# A nanobody against the helical face of S-adenosylmethionine decarboxylase

The surface we will look at was mostly helical, with acidic and basic side chains set among hydrophobic ones. It belonged to the S-adenosylmethionine decarboxylase proenzyme of a Dehalococcoidia bacterium, and the binder covering it was a nanobody.

The target sequence was: MHLAIDGYGADSAKLSDETLVFRFLDEYPNVIGMTKVAAPQVYSYTGKVPDDWGVSGFVIIAESHISVHTFPDKGYLNIDIFSCNDFDISTSLDDVKAAFGVKGEVKTWTMDRSFDHATPREAYAGMVRERVFLSTARGSGDA

The starting nanobody was: EVQLVESGGGLVQAGGSLRLSCVASGITFELLWMAWYRQPPGNERDWVATILAGRTYYADSVKGRFTVSRDNAKNTLYLQMNSLEPEDTATYYCWDGDNNIWGQGTLVTVSS

Here is the predicted structure of the unmutated complex.
Amino acid sequence: MHLAIDGYGADSAKLSDETLVFRFLDEYPNVIGMTKVAAPQVYSYTGKVPDDWGVSGFVIIAESHISVHTFPDKGYLNIDIFSCNDFDISTSLDDVKAAFGVKGEVKTWTMDRSFDHATPREAYAGMVRERVFLSTARGSGDA
Amino acid sequence: EVQLVESGGGLVQAGGSLRLSCVASGITFELLWMAWYRQPPGNERDWVATILAGRTYYADSVKGRFTVSRDNAKNTLYLQMNSLEPEDTATYYCWDGDNNIWGQGTLVTVSS
């Protein structure tokens, strides 16, 4: 299962904090029932323009990964949670919102990425679920 | 300004129990992300248990033996530790993820 999250209106102080990003990446694999291969890698970066900076990190978990990219001046982050196991999407979304102080819009995508997707029908079913989810989230996020 | 003070550590025999407390002062209306970590002598600081968005999460090594809870009226995080083993010997730290603040730690020693 692969959950991608775009969060807006996040807490700028949290988004600029390397330690907070590291702690999320260090703890969250256990939350989704996965084992880390190594400690998280977390970096602060500064781009060419004044508001292009943030924190980026990732952790490799067995067959998968979690990644975080933050943009503190924009109040924006994106997170990928890719796991070979199923996990509760709504719980993970609530956890991410709480951890990074996301108070604005949230956009999410889900993909069923598995070696067992050997047929076009199974791949098509995953794509249909993603389209239904995006339609529902867009309607909810207009408020 | 937020400050965290741990207490309740001490010497206990294997099989015994302890309850640690972490009192937060100077806090905002809500603490959504708090955790317990521990550092065994001569080792790295390891994650123990977390409360995030009202949900509790535990490291595999403590599941079924440790329980994290909180009292919002007292701004206190608790760690109930049962069936203690010598491997649980460590300095236990409280962490506030909302403000990225650590407490000073409380020592737990489990003798055989």
């Amino acid at each position: 299962m692969h959950l991608a999250i775009d969060g807006y209106g996040a807490d700028s102080a949290k988004l600029s904090d390397e330690t907070l990003v590291f702690r999320f990446l260090d703890e969250y694999p256990n939350v989704i029932g996965m084992t880390k291969v190594a400690a998280p890698q977390v970096y602060s970066y500064t781009g060419k323009v004044p508001d292009d900076w943030g924190v980026s990190g990732f952790v490799i978990i067995a067959e998968s990964h979690i990644s975080v990219h933050t943009f503190p001046d924009k109040g924006y982050l994106n997170i990928d949670i890719f796991s070979c196991n199923d996990f509760d999407i709504s719980t993970s979304l609530d956890d991410v919102k709480a951890a990074f102080g996301v108070k604005g819009e949230v956009k999410t995508w889900t993909m069923d990425r598995s070696f067992d997707h050997a047929t076009p029908r199974e791949a098509y079913a995953g794509m249909v679920r993603e389209r239904v989810f995006l339609s529902t989230a867009r309607g909810s996020g207009d408020a | 300004e937020v400050q965290l003070v741990e207490s309740g550590g001490g010497l206990v025999q294997a099989g015994g129990s302890l309850r640690l407390s972490c009192v937060a002062s100077g806090i905002t209306f809500e603490l959504l992300w708090m955790a317990w970590y521990r550092q065994p002598p001569g080792n790295e600081r390891d994650w123990v248990a977390t409360i995030l968005a009202g949900r509790t999460y535990y490291a595999d090594s403590v599941k079924g033996r440790f329980t994290v809870s909180r009292d919002n009226a007292k701004n206190t995080l608790y760690l109930q530790m049962n069936s203690l083993e010598p491997e649980d010997t460590a300095t236990y730290y409280c962490w506030d993820g909302d403000n990225n603040i650590w407490g000073q730690g409380t020592l737990v020693t489990v003798s055989s």

Every structure and binding outcome here was a prediction, with no experimental measurement behind it. Numbering ran sequentially along each chain, without an antibody scheme. Each design was made from, and compared with, the best so far, the parent sequence.

## CDR2 and CDR3

We begin with p.Leu52Pro and p.Tyr58Lys in CDR2, together a large predicted loss. Binder Leu52 had rested against target Asp95, Ala98 and Ala99, while Tyr58 had only grazed target Asn30. The variant could not be placed reliably. Proline may have distorted the loop, but neither substitution was tested alone.

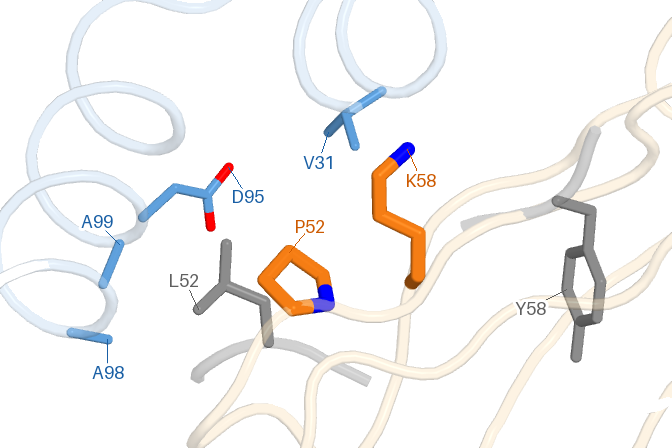
The p.Leu52Pro and p.Tyr58Lys sites with target Val31, Asp95, Ala98 and Ala99, showing old side chains in gray, new ones in orange and target residues in blue. These views use one predicted model apiece and draw its polar contacts as dashes; some don't hold up in repeat predictions, and the text doesn't count them.

With p.Asp98Gln in CDR3, predicted binding was weaker. Glutamine hydrogen-bonded to the backbone of target Ala98 but gave up aspartate's salt bridge to target Lys14, apparently a poor exchange, although contacts also shifted elsewhere.

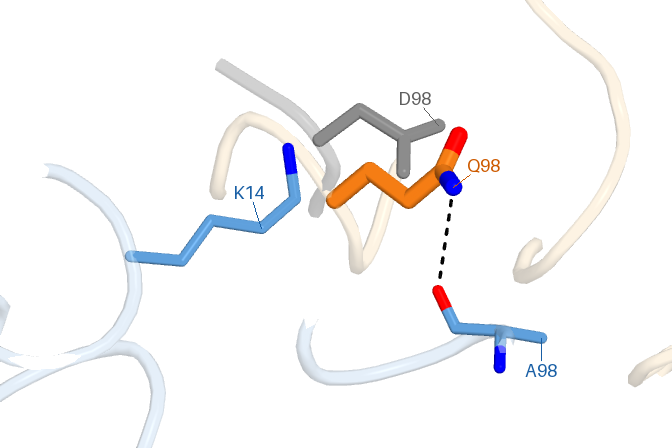
The p.Asp98Gln site with target Lys14 and Ala98.

In CDR2, p.Arg55His was expected to help. Histidine kept arginine's contact with target Thr91 and added a hydrogen bond to target Asp94, while binder Leu52 reached target Tyr28 and binder Ala53 met Asp94. The shorter side chain perhaps let the loop settle against the helix. This became the parent sequence.

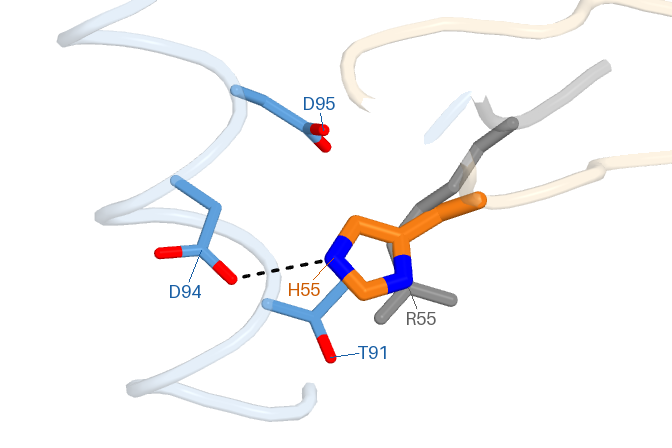
The p.Arg55His site with target Thr91, Asp94 and Asp95.

Next came p.Trp95Ser in CDR3, and predicted affinity was higher. Tryptophan had lain against target Arg23 and Glu27; serine instead hydrogen-bonded to Arg23. Binder Trp33 gained a hydrogen bond to Glu27, although binder His55 lost its bond to Asp94. A small hydroxyl plausibly suited this charged patch better than a bulky ring. The serine was carried forward.

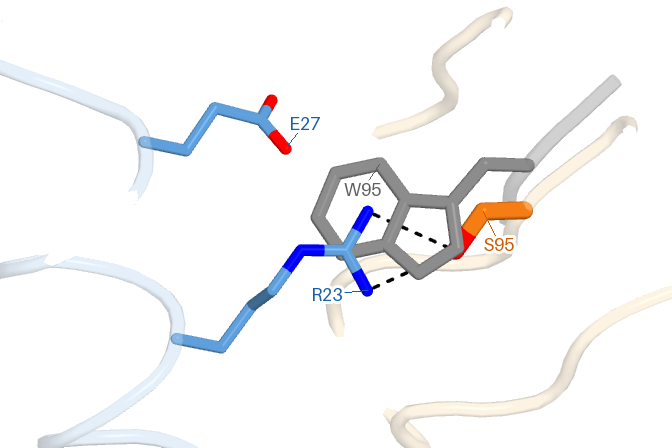
The p.Trp95Ser site with target Arg23 and Glu27.

## Aromatic side chains at the helical face

The CDR2 substitution p.Tyr57Phe was expected to hurt greatly. Tyrosine had contacted target Val31 and Asp95, hydrogen-bonding to the latter, and with phenylalanine no dependable binding arrangement emerged. Because these side chains differ only by a hydroxyl, that bond was probably an anchor.

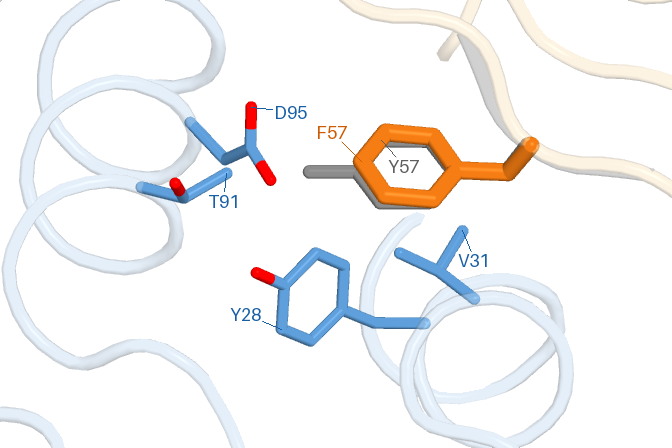
The p.Tyr57Phe variant laid onto the parent's pose, with target Tyr28, Val31, Thr91 and Asp95.

A design combining p.Phe29Asp in CDR1 with p.Asp98Phe in CDR3 was predicted to bind better. Binder position 29 made no lasting target contact before or after. Binder Phe98 replaced the salt bridge with packing against target Lys14, Ala98 and Ala99, where alanine methyl groups and lysine's hydrocarbon stem could suit a ring. That was the likelier explanation, though it was not isolated. Both substitutions entered the parent sequence.

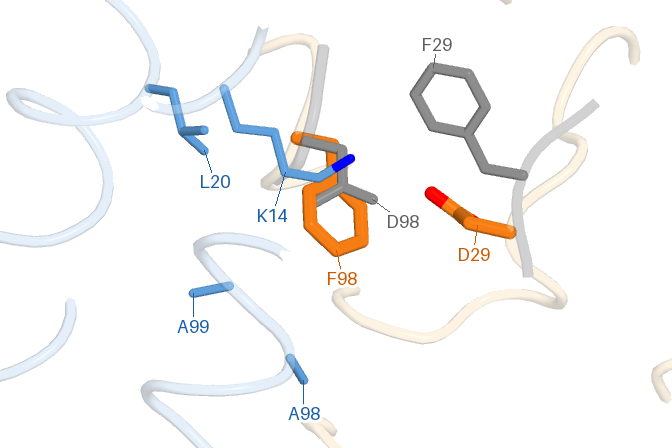
The p.Asp98Phe and p.Phe29Asp sites with target Lys14, Leu20, Ala98 and Ala99.

After p.Phe98Tyr, predicted affinity was about the same. The ring kept its partners and added a hydrogen bond to the backbone of target Ala98, which perhaps only repaid the cost of taking a hydroxyl out of water. Phenylalanine stayed.

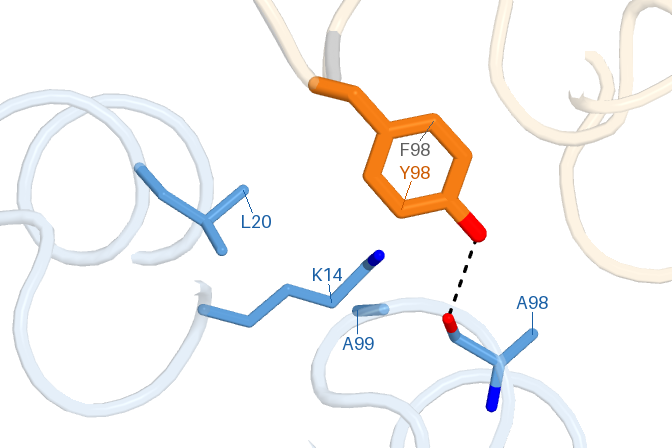
The p.Phe98Tyr site with target Lys14, Leu20, Ala98 and Ala99.

## CDR3 beside target Arg23 and Glu27

Pairing p.Ser95Trp with p.Phe98Gly gave a predicted loss. Tryptophan again covered target Arg23 and Glu27, replacing serine's hydrogen bond. Glycine bonded to Arg23 through its backbone but surrendered the ring's packing. Either change could have been responsible.

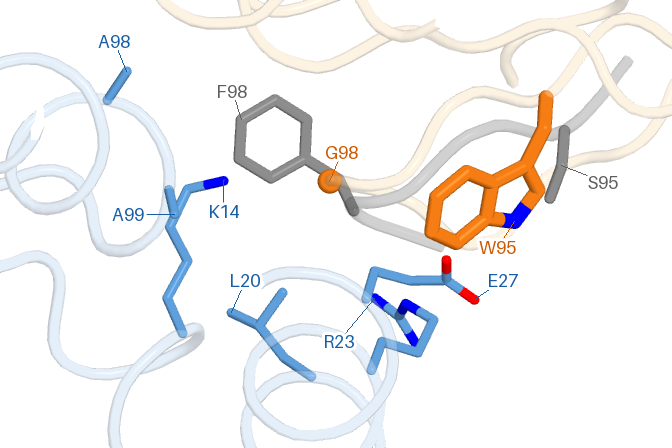
The p.Phe98Gly and p.Ser95Trp sites with target Lys14, Leu20, Arg23, Glu27, Ala98 and Ala99.

For p.Gly97Leu, predicted binding was far weaker. Glycine had only brushed target Leu20 and Arg23. Leucine made a backbone hydrogen bond to Arg23 and pressed against target Glu27, while binder Trp33 lost its bond to Glu27 and its contact with target Ala99. The added bulk seemed to disturb a valuable neighbour.

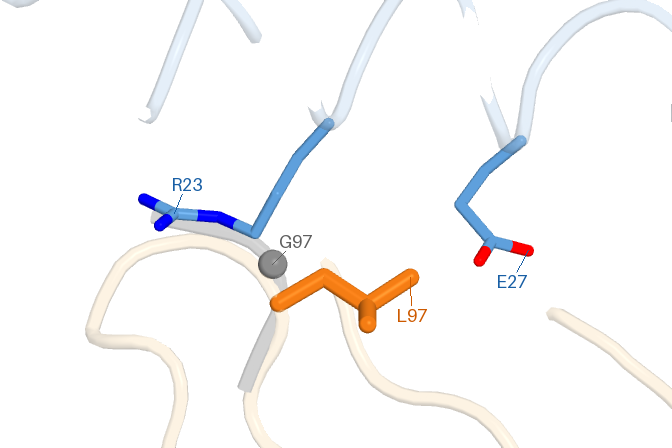
The p.Gly97Leu site with target Arg23 and Glu27.

The design with p.Gly97Asp and p.Asn100Gly was predicted to bind much worse. Aspartate's backbone bonded to target Arg23, but its negative charge sat near target Glu27, suggesting repulsion. Removing binder Asn100 also cost a contact with target Thr19 and a hydrogen bond to Arg23, so the cause may have been shared.

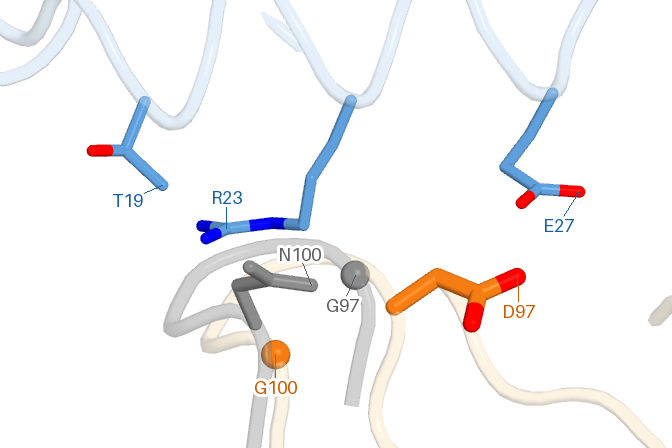
The p.Gly97Asp and p.Asn100Gly sites with target Thr19, Arg23 and Glu27.

On its own, p.Asn100Arg lowered predicted affinity. Arginine still met target Thr19 but lacked asparagine's hydrogen bond to target Arg23. An amide can accept a bond from arginine, whereas a second positive side chain is a poor partner, which may explain the difference.

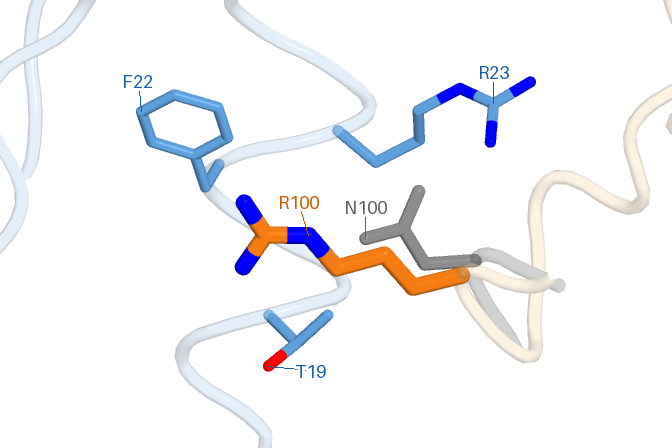
The p.Asn100Arg site with target Thr19, Phe22 and Arg23.

## The loops across the helices

Together, p.Leu52Ile in CDR2 and p.Asp96Glu in CDR3 left predicted binding essentially unchanged. Isoleucine kept target Asp95 and added Ala98 and Ala99, but binder Phe98 lost its contact with Ala98, possibly an even trade. Either acid at binder position 96 scarcely reached target Arg23. Neither substitution was kept.

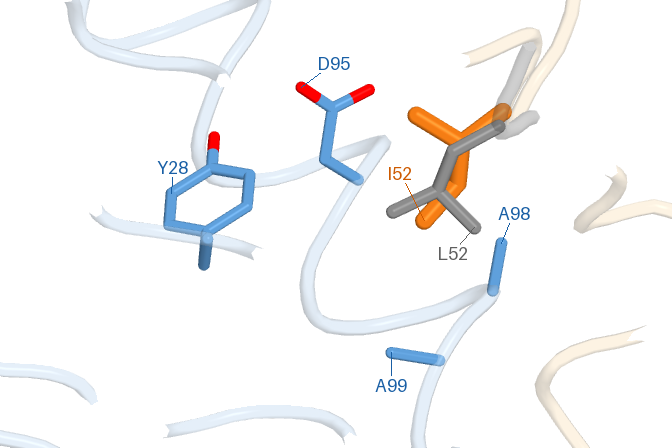
The p.Leu52Ile site with target Tyr28, Asp95, Ala98 and Ala99.

With p.Ala53Arg in CDR2 and p.Ser95Gly in CDR3, predicted affinity was much lower. Alanine had simply touched target Asp94; arginine formed salt bridges to target Asp94 and Asp95. Meanwhile, binder positions 95 and 100 both lost their hydrogen bonds to target Arg23. Those losses may have outweighed the bridges, although the arginine itself could also have been unfavorable.

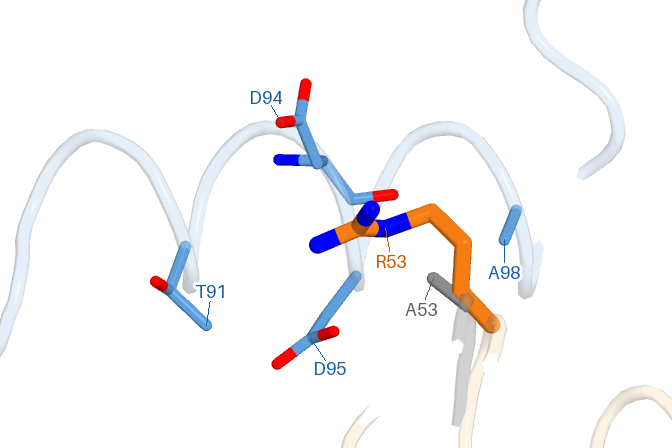
The p.Ala53Arg site with target Thr91, Asp94, Asp95 and Ala98.

Combining p.Leu32Pro in CDR1 with p.Gly97Asp in CDR3 brought a large predicted loss. Proline retained little of leucine's contact with target Ala98. Aspartate formed a salt bridge to target Arg23 but again lay near Glu27, and binder Ser95 lost its bond to Arg23. Lost packing and charge repulsion were both plausible causes.

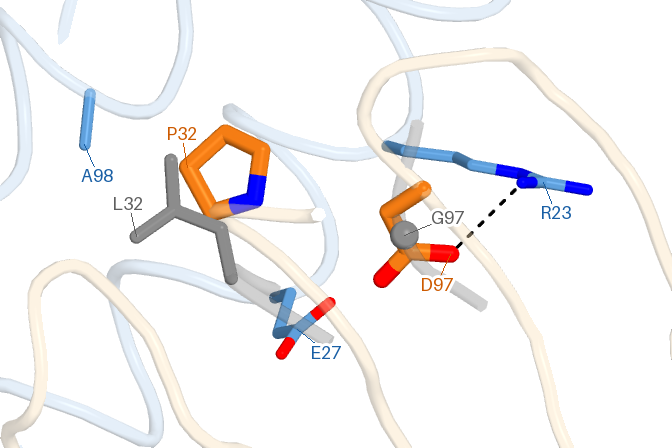
The p.Gly97Asp and p.Leu32Pro sites with target Arg23, Glu27 and Ala98.

The substitution p.Gly97Ala was expected to make little difference. Alanine made fuller contact with target Arg23, while binder Asn100 lost its bond there. A methyl group apparently fitted where leucine had not, but the parent sequence kept glycine.

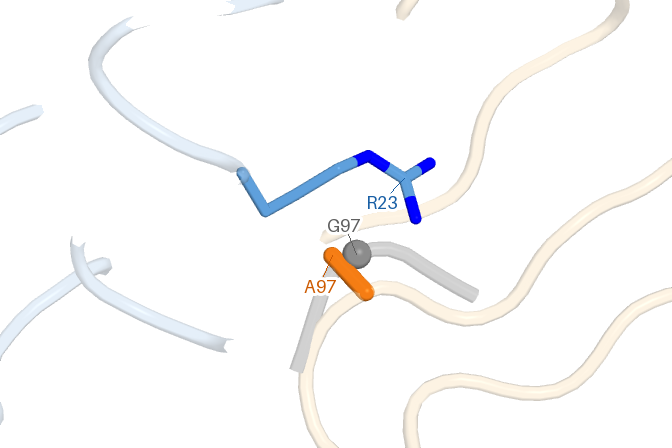
The p.Gly97Ala site with target Arg23.

## CDR1 beside target Leu20 and Phe24

The p.Trp33Phe design was predicted to bind worse. Tryptophan had spanned target Leu20, Arg23, Phe24 and Ala99 while hydrogen-bonding to Glu27. Phenylalanine touched only Leu20 and Glu27, and had no ring nitrogen to donate that bond.

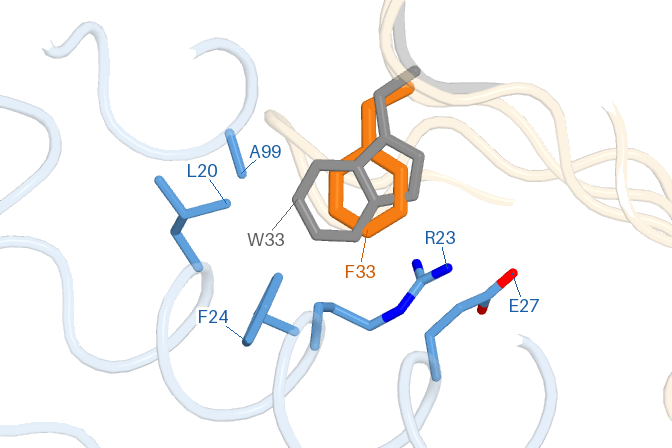
The p.Trp33Phe site with target Leu20, Arg23, Phe24, Glu27 and Ala99.

At the same position, p.Trp33Val made predicted binding far weaker. Valine reached only target Ala98, and binder Tyr37 and Thr50 lost contacts with target Glu27. The progression from tryptophan through phenylalanine to valine suggested that this site needed a broad ring.

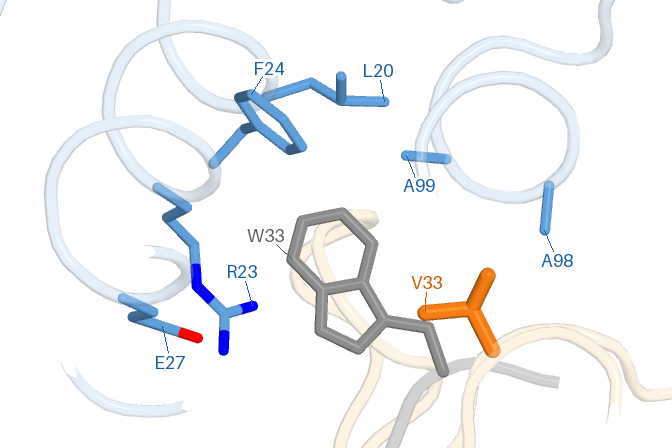
The p.Trp33Val site with target Leu20, Arg23, Phe24, Glu27, Ala98 and Ala99.

## The whole interface

The best design carried p.Phe29Asp, p.Arg55His, p.Trp95Ser and p.Asp98Phe, and was predicted to bind far better than the start, with a confidently modelled interface.

Its sequence was: EVQLVESGGGLVQAGGSLRLSCVASGITDELLWMAWYRQPPGNERDWVATILAGHTYYADSVKGRFTVSRDNAKNTLYLQMNSLEPEDTATYYCSDGFNNIWGQGTLVTVSS

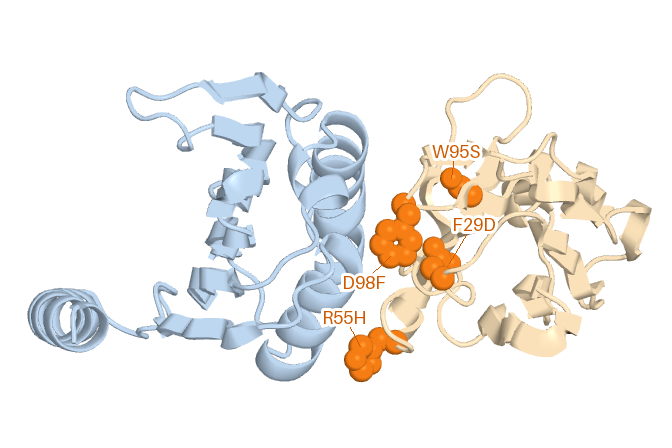
The final complex, with the target in pale blue, the binder in pale orange and side chains that differ from the start as orange spheres.

So what did this target want from a binder? The predictions favored three aromatic side chains: tryptophan at 33, covering the patch around target Leu20 and Phe24 while bonding to Glu27; tyrosine at 57, offering its hydroxyl to target Asp95; and phenylalanine or tyrosine at 98, against target Lys14, Ala98 and Ala99. Around these they favored modest polar residues, with histidine at 55 near target Asp94, and serine at 95 and asparagine at 100 bonding to target Arg23. Binder Tyr37 and Thr50 supplied further bonds to Glu27.

The predictions argued against shrinking binder Trp33, removing the Tyr57 hydroxyl, or placing arginine at 100, and they favored keeping 97 as small as glycine or alanine. Aspartate at 97 and proline at 32 or 52 also looked risky, though each was seen only alongside another substitution. On this charged surface, a new salt bridge did not guarantee a predicted gain.